# Redesigning a minibinder against an Aspergillus DUF636 domain protein

The target was a DUF636 domain protein from Aspergillus.

Target sequence: MVVGGCFCGKIRVEYNGEPLISALCHCYDCRKLTGTLFTYSFVVHKADLKITGSPKEVAKRADSGNHIKNYFCSDCGTPIYGHKITASGTPEEITILRAGVFDDLEFLDRHRPKAEIYRLGRVKWMCPLEGADQFIGMPPLP

Starting binder: GEELIEEIERLIYNLRNLEEAIYQIAEEFQRRLKFADDDDDEEELVEEYMDAFRELLQEFREEFRELVRAMRRFKGSGGGRGRRRRRRRRR

Predicted starting complex, target first:
Amino acid sequence: MVVGGCFCGKIRVEYNGEPLISALCHCYDCRKLTGTLFTYSFVVHKADLKITGSPKEVAKRADSGNHIKNYFCSDCGTPIYGHKITASGTPEEITILRAGVFDDLEFLDRHRPKAEIYRLGRVKWMCPLEGADQFIGMPPLP
Amino acid sequence: GEELIEEIERLIYNLRNLEEAIYQIAEEFQRRLKFADDDDDEEELVEEYMDAFRELLQEFREEFRELVRAMRRFKGSGGGRGRRRRRRRRR
């Protein structure tokens, strides 16, 4: 079990599980949502995750017809998690969790990204991460 | 059974992710094209994104074939229809 939260401490994150996917994402939305060049995120089962506090929602309807929802701390701005609701309206049982919320650096070291996704968005001066599979989009769920 | 239904749902999920990637790559192409300085830079960008689209479309086709196979197994298990044997032609 690992714990984390937002910068100001009002949002608490508890996680008890193993990420389905550990990835760097170079897509445009990730850059704009965080103000950095990429995100480091875990795809996790929602059941393994406990969020305490009241993160604020930012929603976007993608051109594909999906609703994309991201959640952040309204007091300090820390991005916490996001998920996609398909055009059929069925919520997914998975969550895209921002890895940087976790306090335990050993946990982050053990979950080195295995993938880089939306790799065409990687700035040209960054090298591909050694050992990570390179995807134009996302890998399939295992 | 339920395992086959879960497989079909997973394959549909994967196809929707590939569809999303196609849209996002097209949007990124448009954003990058705005800042291309000359015809050579534009041609490089076009080649890069054409290769990416070809790869995504190939992945989509492969996932769709898997979906078709899974749906045929589901229909066969509930419907009782026999499968036709494929005959292979030598040479």

All structures and binding outcomes here are computed predictions, with no experiments behind them.

## The middle of helix 1 and its neighbor on helix 2

The first design made the mutation Glu20Asp in the binder's helix 1, where the glutamate hydrogen-bonded to the target's Ser64. Binding was expected to stay level with the starting design, which was retained. Asp20 kept that bond, added another to the target's Asn66 and formed a salt bridge with its Lys84. The binder's Ile25 lost contact with the target's Leu120, perhaps offsetting the gains.

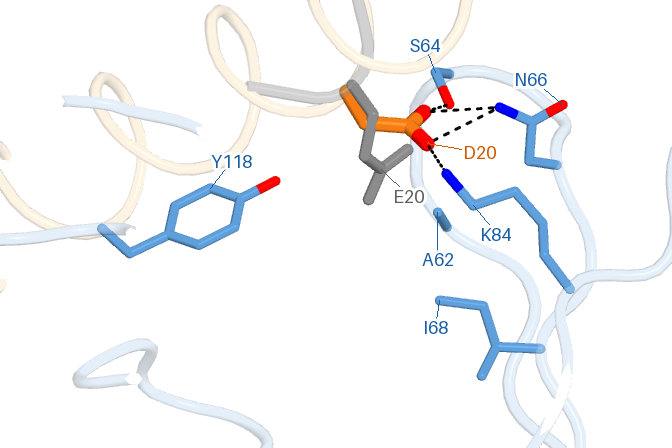
Glu20Asp near the target's Ser64, Asn66 and Lys84, with the old side chain gray, the new one orange and target residues blue. The close-ups each come from a single predicted structure, whose polar contacts are dashed; a bond that most other predictions lack is treated as absent in the text.

Glu28Trp replaced a binder glutamate that formed a salt bridge with the target's Arg31. It left the predicted hold looser than at the start and was discarded. The new residue could not be placed reliably, but trading a charge partner for a bulky, neutral ring was a plausible cause.

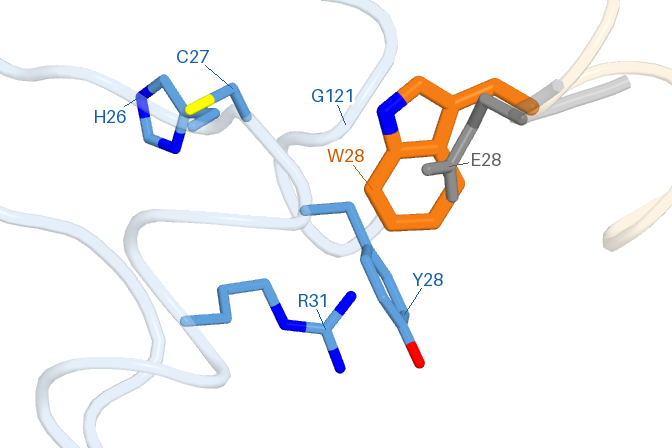
Glu28Trp with the target's Tyr28 and Arg31.

The next design paired Glu20Asp with Glu48Val, in helix 2, where the glutamate lay against the target's Leu120. The modeled complex suggested tighter binding, and this became the best design so far. Asp20 repeated its polar contacts, Val48 packed against Leu120, and the binder's Arg32 gained a hydrogen bond to that leucine's backbone. Since Asp20 alone had changed little, the gain probably came from Val48, alone or in combination. A nonpolar side chain suits a leucine neighbor better than a carboxylate does.

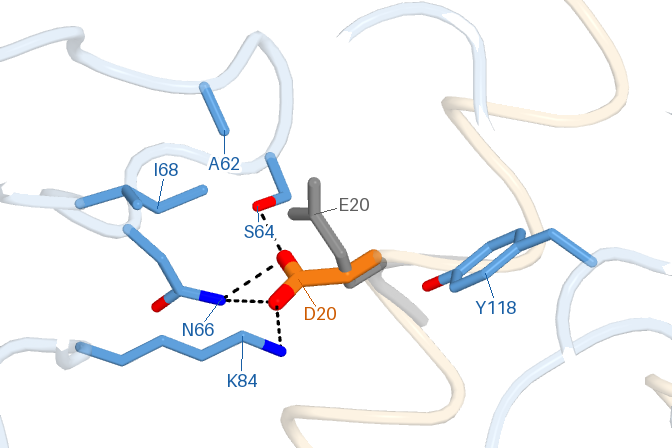
Glu20Asp with the target's Ser64, Asn66 and Lys84.

Asn14Asp and Arg31His came together. The binder's Asn14 rested on the target's Pro140 and hydrogen-bonded to its Leu141 backbone, while the binder's Arg31 lay against the target's Tyr28. With both in place, predicted binding was far weaker than for the best design so far, and they were dropped. His31 still met Tyr28, but Asp14 only grazed its partners, and the binder's Asp20 lost its bonds to the target's Ser64 and Asn66. Aspartate lacks asparagine's hydrogen-bond donor, which may have mattered, though neither mutation was tested alone.

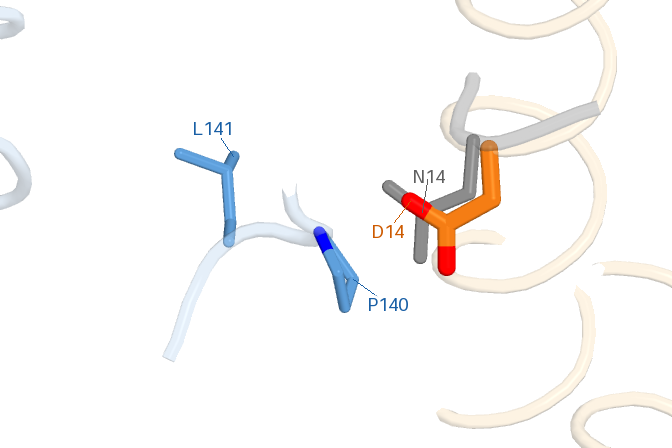
Asn14Asp with the target's Pro140 and Leu141.

## Along the length of helix 1

Tyr13Trp enlarged a binder ring that leaned on the target's Leu141. Binding was expected to match the best design so far, so tyrosine stayed. Tryptophan also reached the target's Ile94 and Met138, suggesting that this nonpolar patch had room for a larger ring without rewarding it.

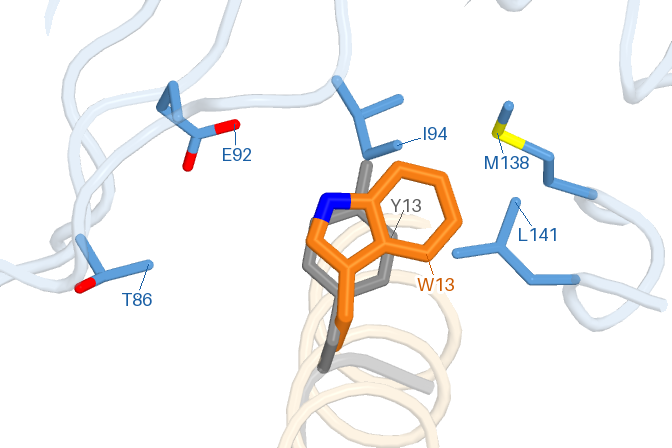
Tyr13Trp with the target's Ile94, Met138 and Leu141.

Arg16Glu and Ile25Val altered a binder arginine that brushed the target's Asn66 and an isoleucine that sat on its Ile136. The pair left the predicted hold about as it was and was not kept. Glu16 contacted the target's Thr86 and hydrogen-bonded to its Ser88, while the shorter Val25 largely withdrew from Ile136. A gain and a loss may have canceled.

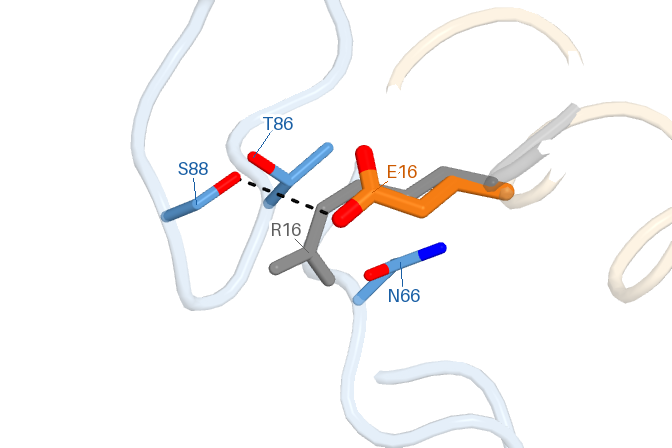
Arg16Glu with the target's Asn66, Thr86 and Ser88.

Glu19Ser shortened a binder residue that only skimmed the target's Ser64. The model suggested looser binding than for the best design so far, so glutamate remained. Ser19 made no lasting contact, and the binder's Asp20 and Tyr23 lost contacts with the target's Ser64 and Asp63, respectively. Serine favors helices less than glutamate does and may have unsettled this stretch.

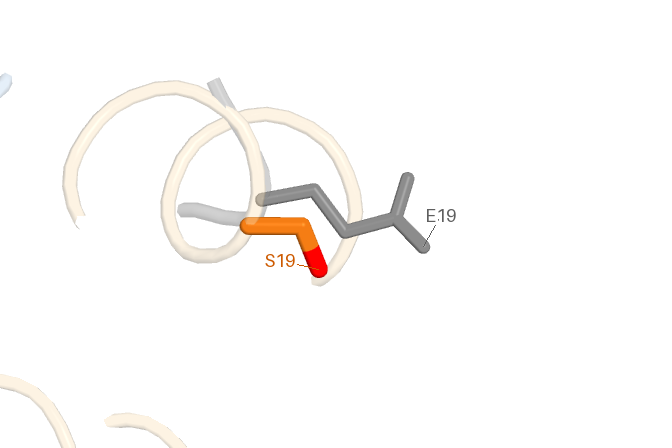
Glu19Ser, with no target residue close enough to draw.

Glu27Tyr was combined with Glu63Asp. The binder's Glu27 sat near the like-charged Asp63 of the target, and the binder's Glu63, in helix 2, just reached the target's Pro140. Predicted binding was far weaker than for the best design so far, and both were rejected. Neither new residue had a dependable modeled position, so the cause remained unclear. Removing an apparent repulsion had not guaranteed a gain.

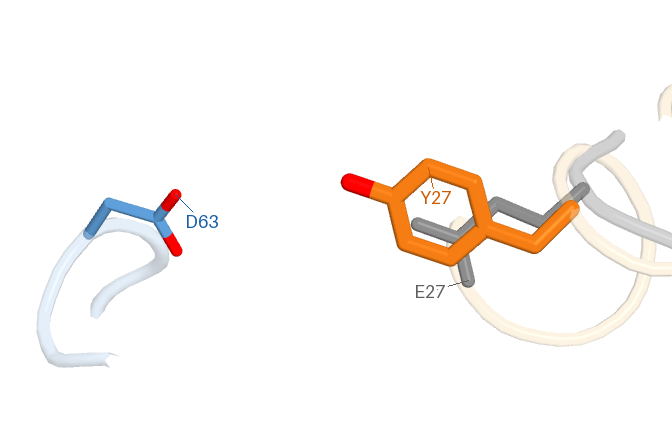
Glu27Tyr with the target's Asp63.

Ile12Gln changed a binder residue with no consistent target contact. Binding was expected to increase, making this the new best design so far. Gln12 did not engage the target either, so contacts did not explain the result. A polar side chain may simply have suited this spot on the helix better.

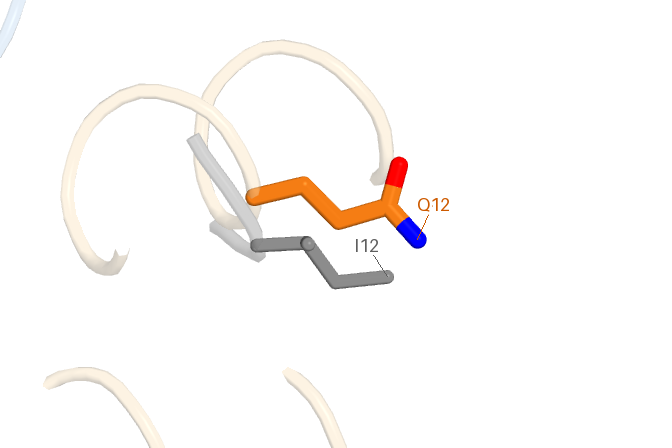
Ile12Gln, with no target residue near enough to show.

Asn14Trp and Glu27Lys replaced the binder's link to the target's Pro140 and Leu141, along with the acid near its Asp63. They left the predicted hold far looser than in the best design so far and were abandoned. Lys27 met the target's Tyr28 and formed a salt bridge with its Asp29, but Trp14 found no stable partner. The binder shifted, and its Asp20 lost the bonds to the target's Ser64 and Asn66. The new salt bridge apparently could not make up for these losses, though the blame could not be divided.

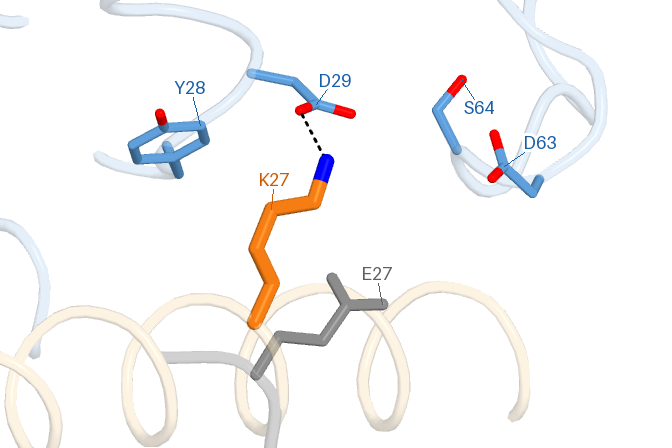
Glu27Lys with the target's Tyr28, Asp29 and Asp63.

## The binder's aromatic positions

Tyr23Phe removed the hydroxyl from a binder ring lying against the target's Asp63 and Ser64. The modeled complex suggested essentially unchanged binding, and tyrosine was retained. Phe23 made the same contacts, implying that the ring did the work.

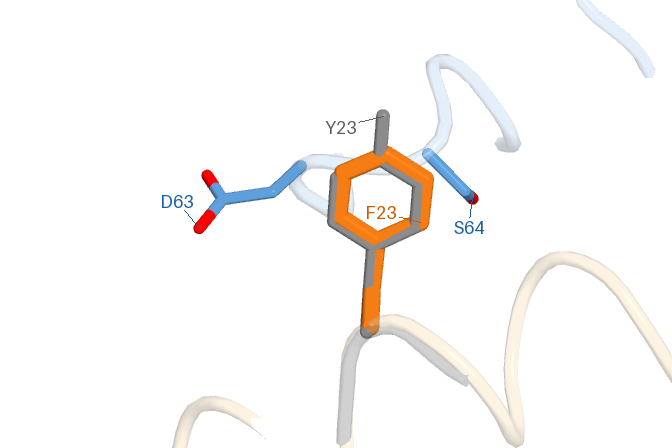
Tyr23Phe with the target's Asp63 and Ser64.

Tyr13Trp was tried again, now that the binder's tyrosine touched the target's Glu92, Ile94 and Leu141. Predicted binding was about the same as for the best design so far, which stood. Trp13 exchanged Glu92 for the target's Val43 and Met138, so the more nonpolar set of partners seemed to offer no advantage.

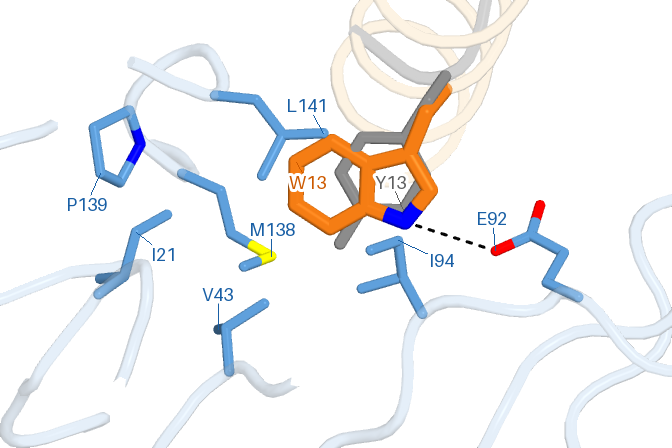
Tyr13Trp with the target's Val43, Ile94, Met138 and Leu141.

Asn14Ser and Tyr23Leu shrank the binder residues facing the target's Pro140 and Leu141 and its Asp63 and Ser64. Binding was expected to fall below the best design so far, and neither was kept. Ser14 lost the backbone bond and hardly reached Pro140, Leu23 had no persistent contact, and the binder shifted. Either side chain may have been too small for its site.

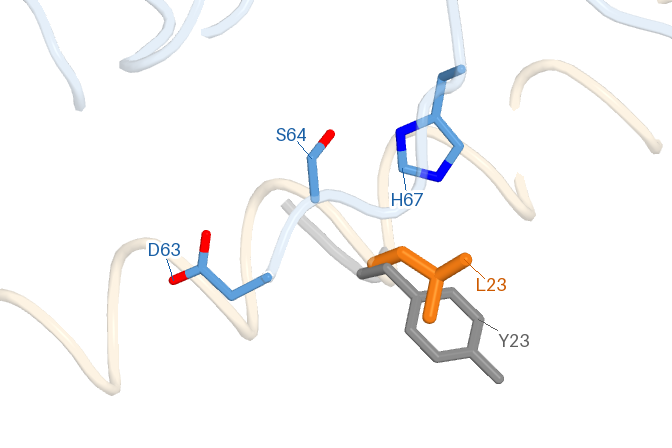
Tyr23Leu with the target's Asp63, Ser64 and His67.

Phe35Tyr added a hydroxyl to a binder ring that made no regular target contact. It left the predicted hold as it was and was not adopted. Tyr35 also stayed clear of the target, so the hydroxyl presumably had nothing there to bond with.

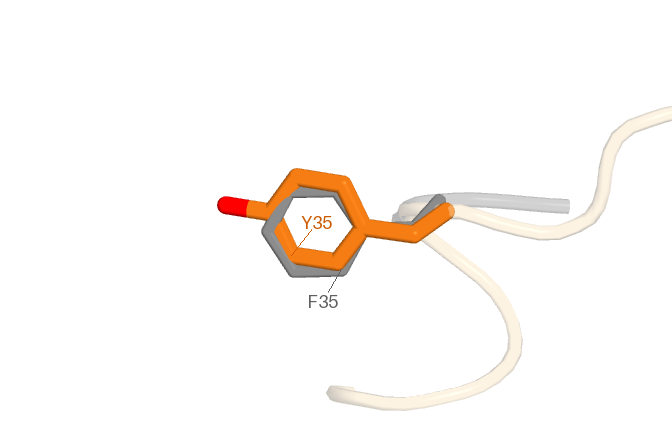
Phe35Tyr, with no target residue within drawing range.

## Around the target's Asn66 and Lys84

Asp20Asn neutralized the binder residue that hydrogen-bonded to the target's Ser64 and Asn66 and paired with its Lys84. The model suggested looser binding than for the best design so far, so aspartate stayed. Asn20 gave up those partners for a hydrogen bond to the target's Tyr118, which the binder's Gln24 no longer made. Because the two side chains are similar in size, the lost negative charge was the likely cause.

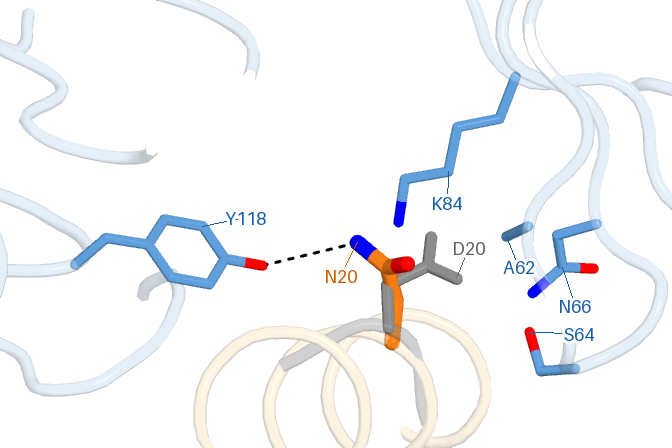
Asp20Asn with the target's Ser64, Asn66, Lys84 and Tyr118.

Arg16Asn replaced a binder arginine that by then formed a salt bridge with the target's Glu92. Predicted binding was stronger, and this became the best design so far. Asn16 hydrogen-bonded to the target's Asn66 and Lys84 and packed against its Thr86. A short, neutral amide can both donate and accept hydrogen bonds, and it probably fitted beside the lysine better than a long, positive side chain.

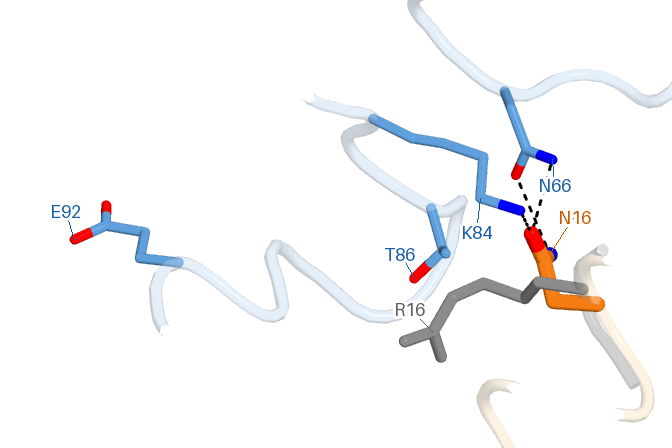
Arg16Asn with the target's Asn66, Lys84, Thr86 and Glu92.

Asp20Trp and Tyr23Ser changed the binder's acid at the target's Ser64, Asn66 and Lys84, and its ring at the target's Asp63 and Ser64. Binding was expected to decrease relative to the best design so far, and the pair was dropped. Trp20 lay against the target's Asn66, His67 and Ile68 without the old polar bonds, and Ser23 lost contact. Both losses plausibly contributed.

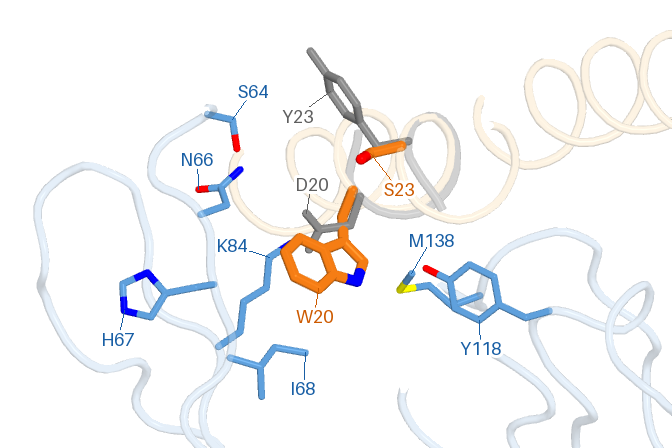
Asp20Trp and Tyr23Ser with the target's Ser64, Asn66, His67, Ile68 and Lys84.

## The N-terminal part of helix 1

Tyr13Trp returned, with the binder's tyrosine now touching the target's Lys84, Pro91, Ile94 and Leu141. It left the predicted hold level with the best design so far and again was not kept. Trp13 swapped Pro91 for the target's Glu92, and either ring seemed adequate.

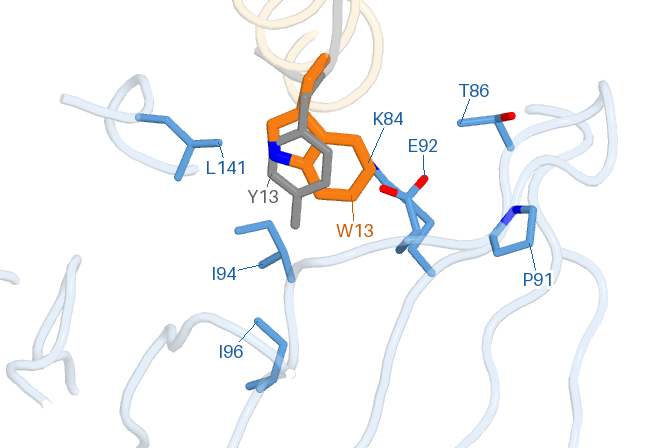
Tyr13Trp with the target's Lys84, Glu92, Ile94 and Leu141.

Glu9Phe changed a binder residue that had no sustained target contact. The modeled complex suggested no real change in binding, so glutamate remained. Phe9 likewise found no partner, probably leaving its nonpolar surface unused.

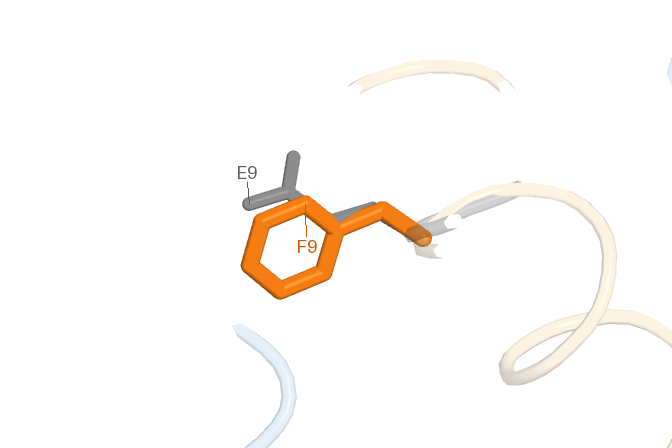
Glu9Phe, with no target residue close enough to appear.

## What the target wants from a binder

The best design overall carried Ile12Gln, Arg16Asn, Glu20Asp and Glu48Val. Its interface was modeled with confidence, and its predicted binding was far better than the starting design's.

Final binder: GEELIEEIERLQYNLNNLEDAIYQIAEEFQRRLKFADDDDDEEELVEVYMDAFRELLQEFREEFRELVRAMRRFKGSGGGRGRRRRRRRRR

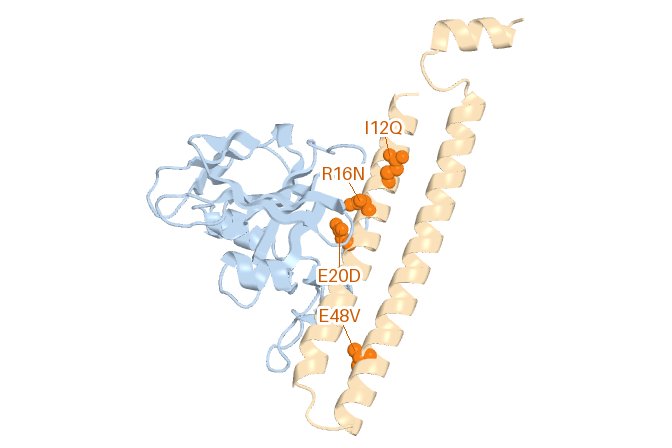
The whole final complex, with the target pale blue, the binder pale orange and the side chains that differ from the start as orange spheres.

The predictions favored a polar cluster on helix 1 facing the target's Ser64, Asn66 and Lys84, with an acid at binder position 20 and asparagine at 16, alongside the untested Asn17. They also favored keeping the binder's Glu19 and its Glu28, which paired with the target's Arg31. Asn14, bonded to the target's Leu141 backbone, looked worth preserving, although it was only ever changed together with another residue.

Aromatic rings suited binder positions 13 and 23, with tryptophan and phenylalanine, respectively, doing about as well as tyrosine. Nonpolar side chains covered the target's Leu120, through the binder's Val48 and Tyr49, and its Ile136, through the binder's Ile25, Ala52 and Leu56. Away from the contacts, glutamine was preferred to isoleucine at binder position 12.

The predictions argued against neutralizing binder position 20 or putting tryptophan at 28. Paired mutations that removed the ring at 23 or replaced Glu27 also fared poorly. Extra contacts alone did not reliably improve predicted binding, and the designs that did best kept the existing polar anchors in place.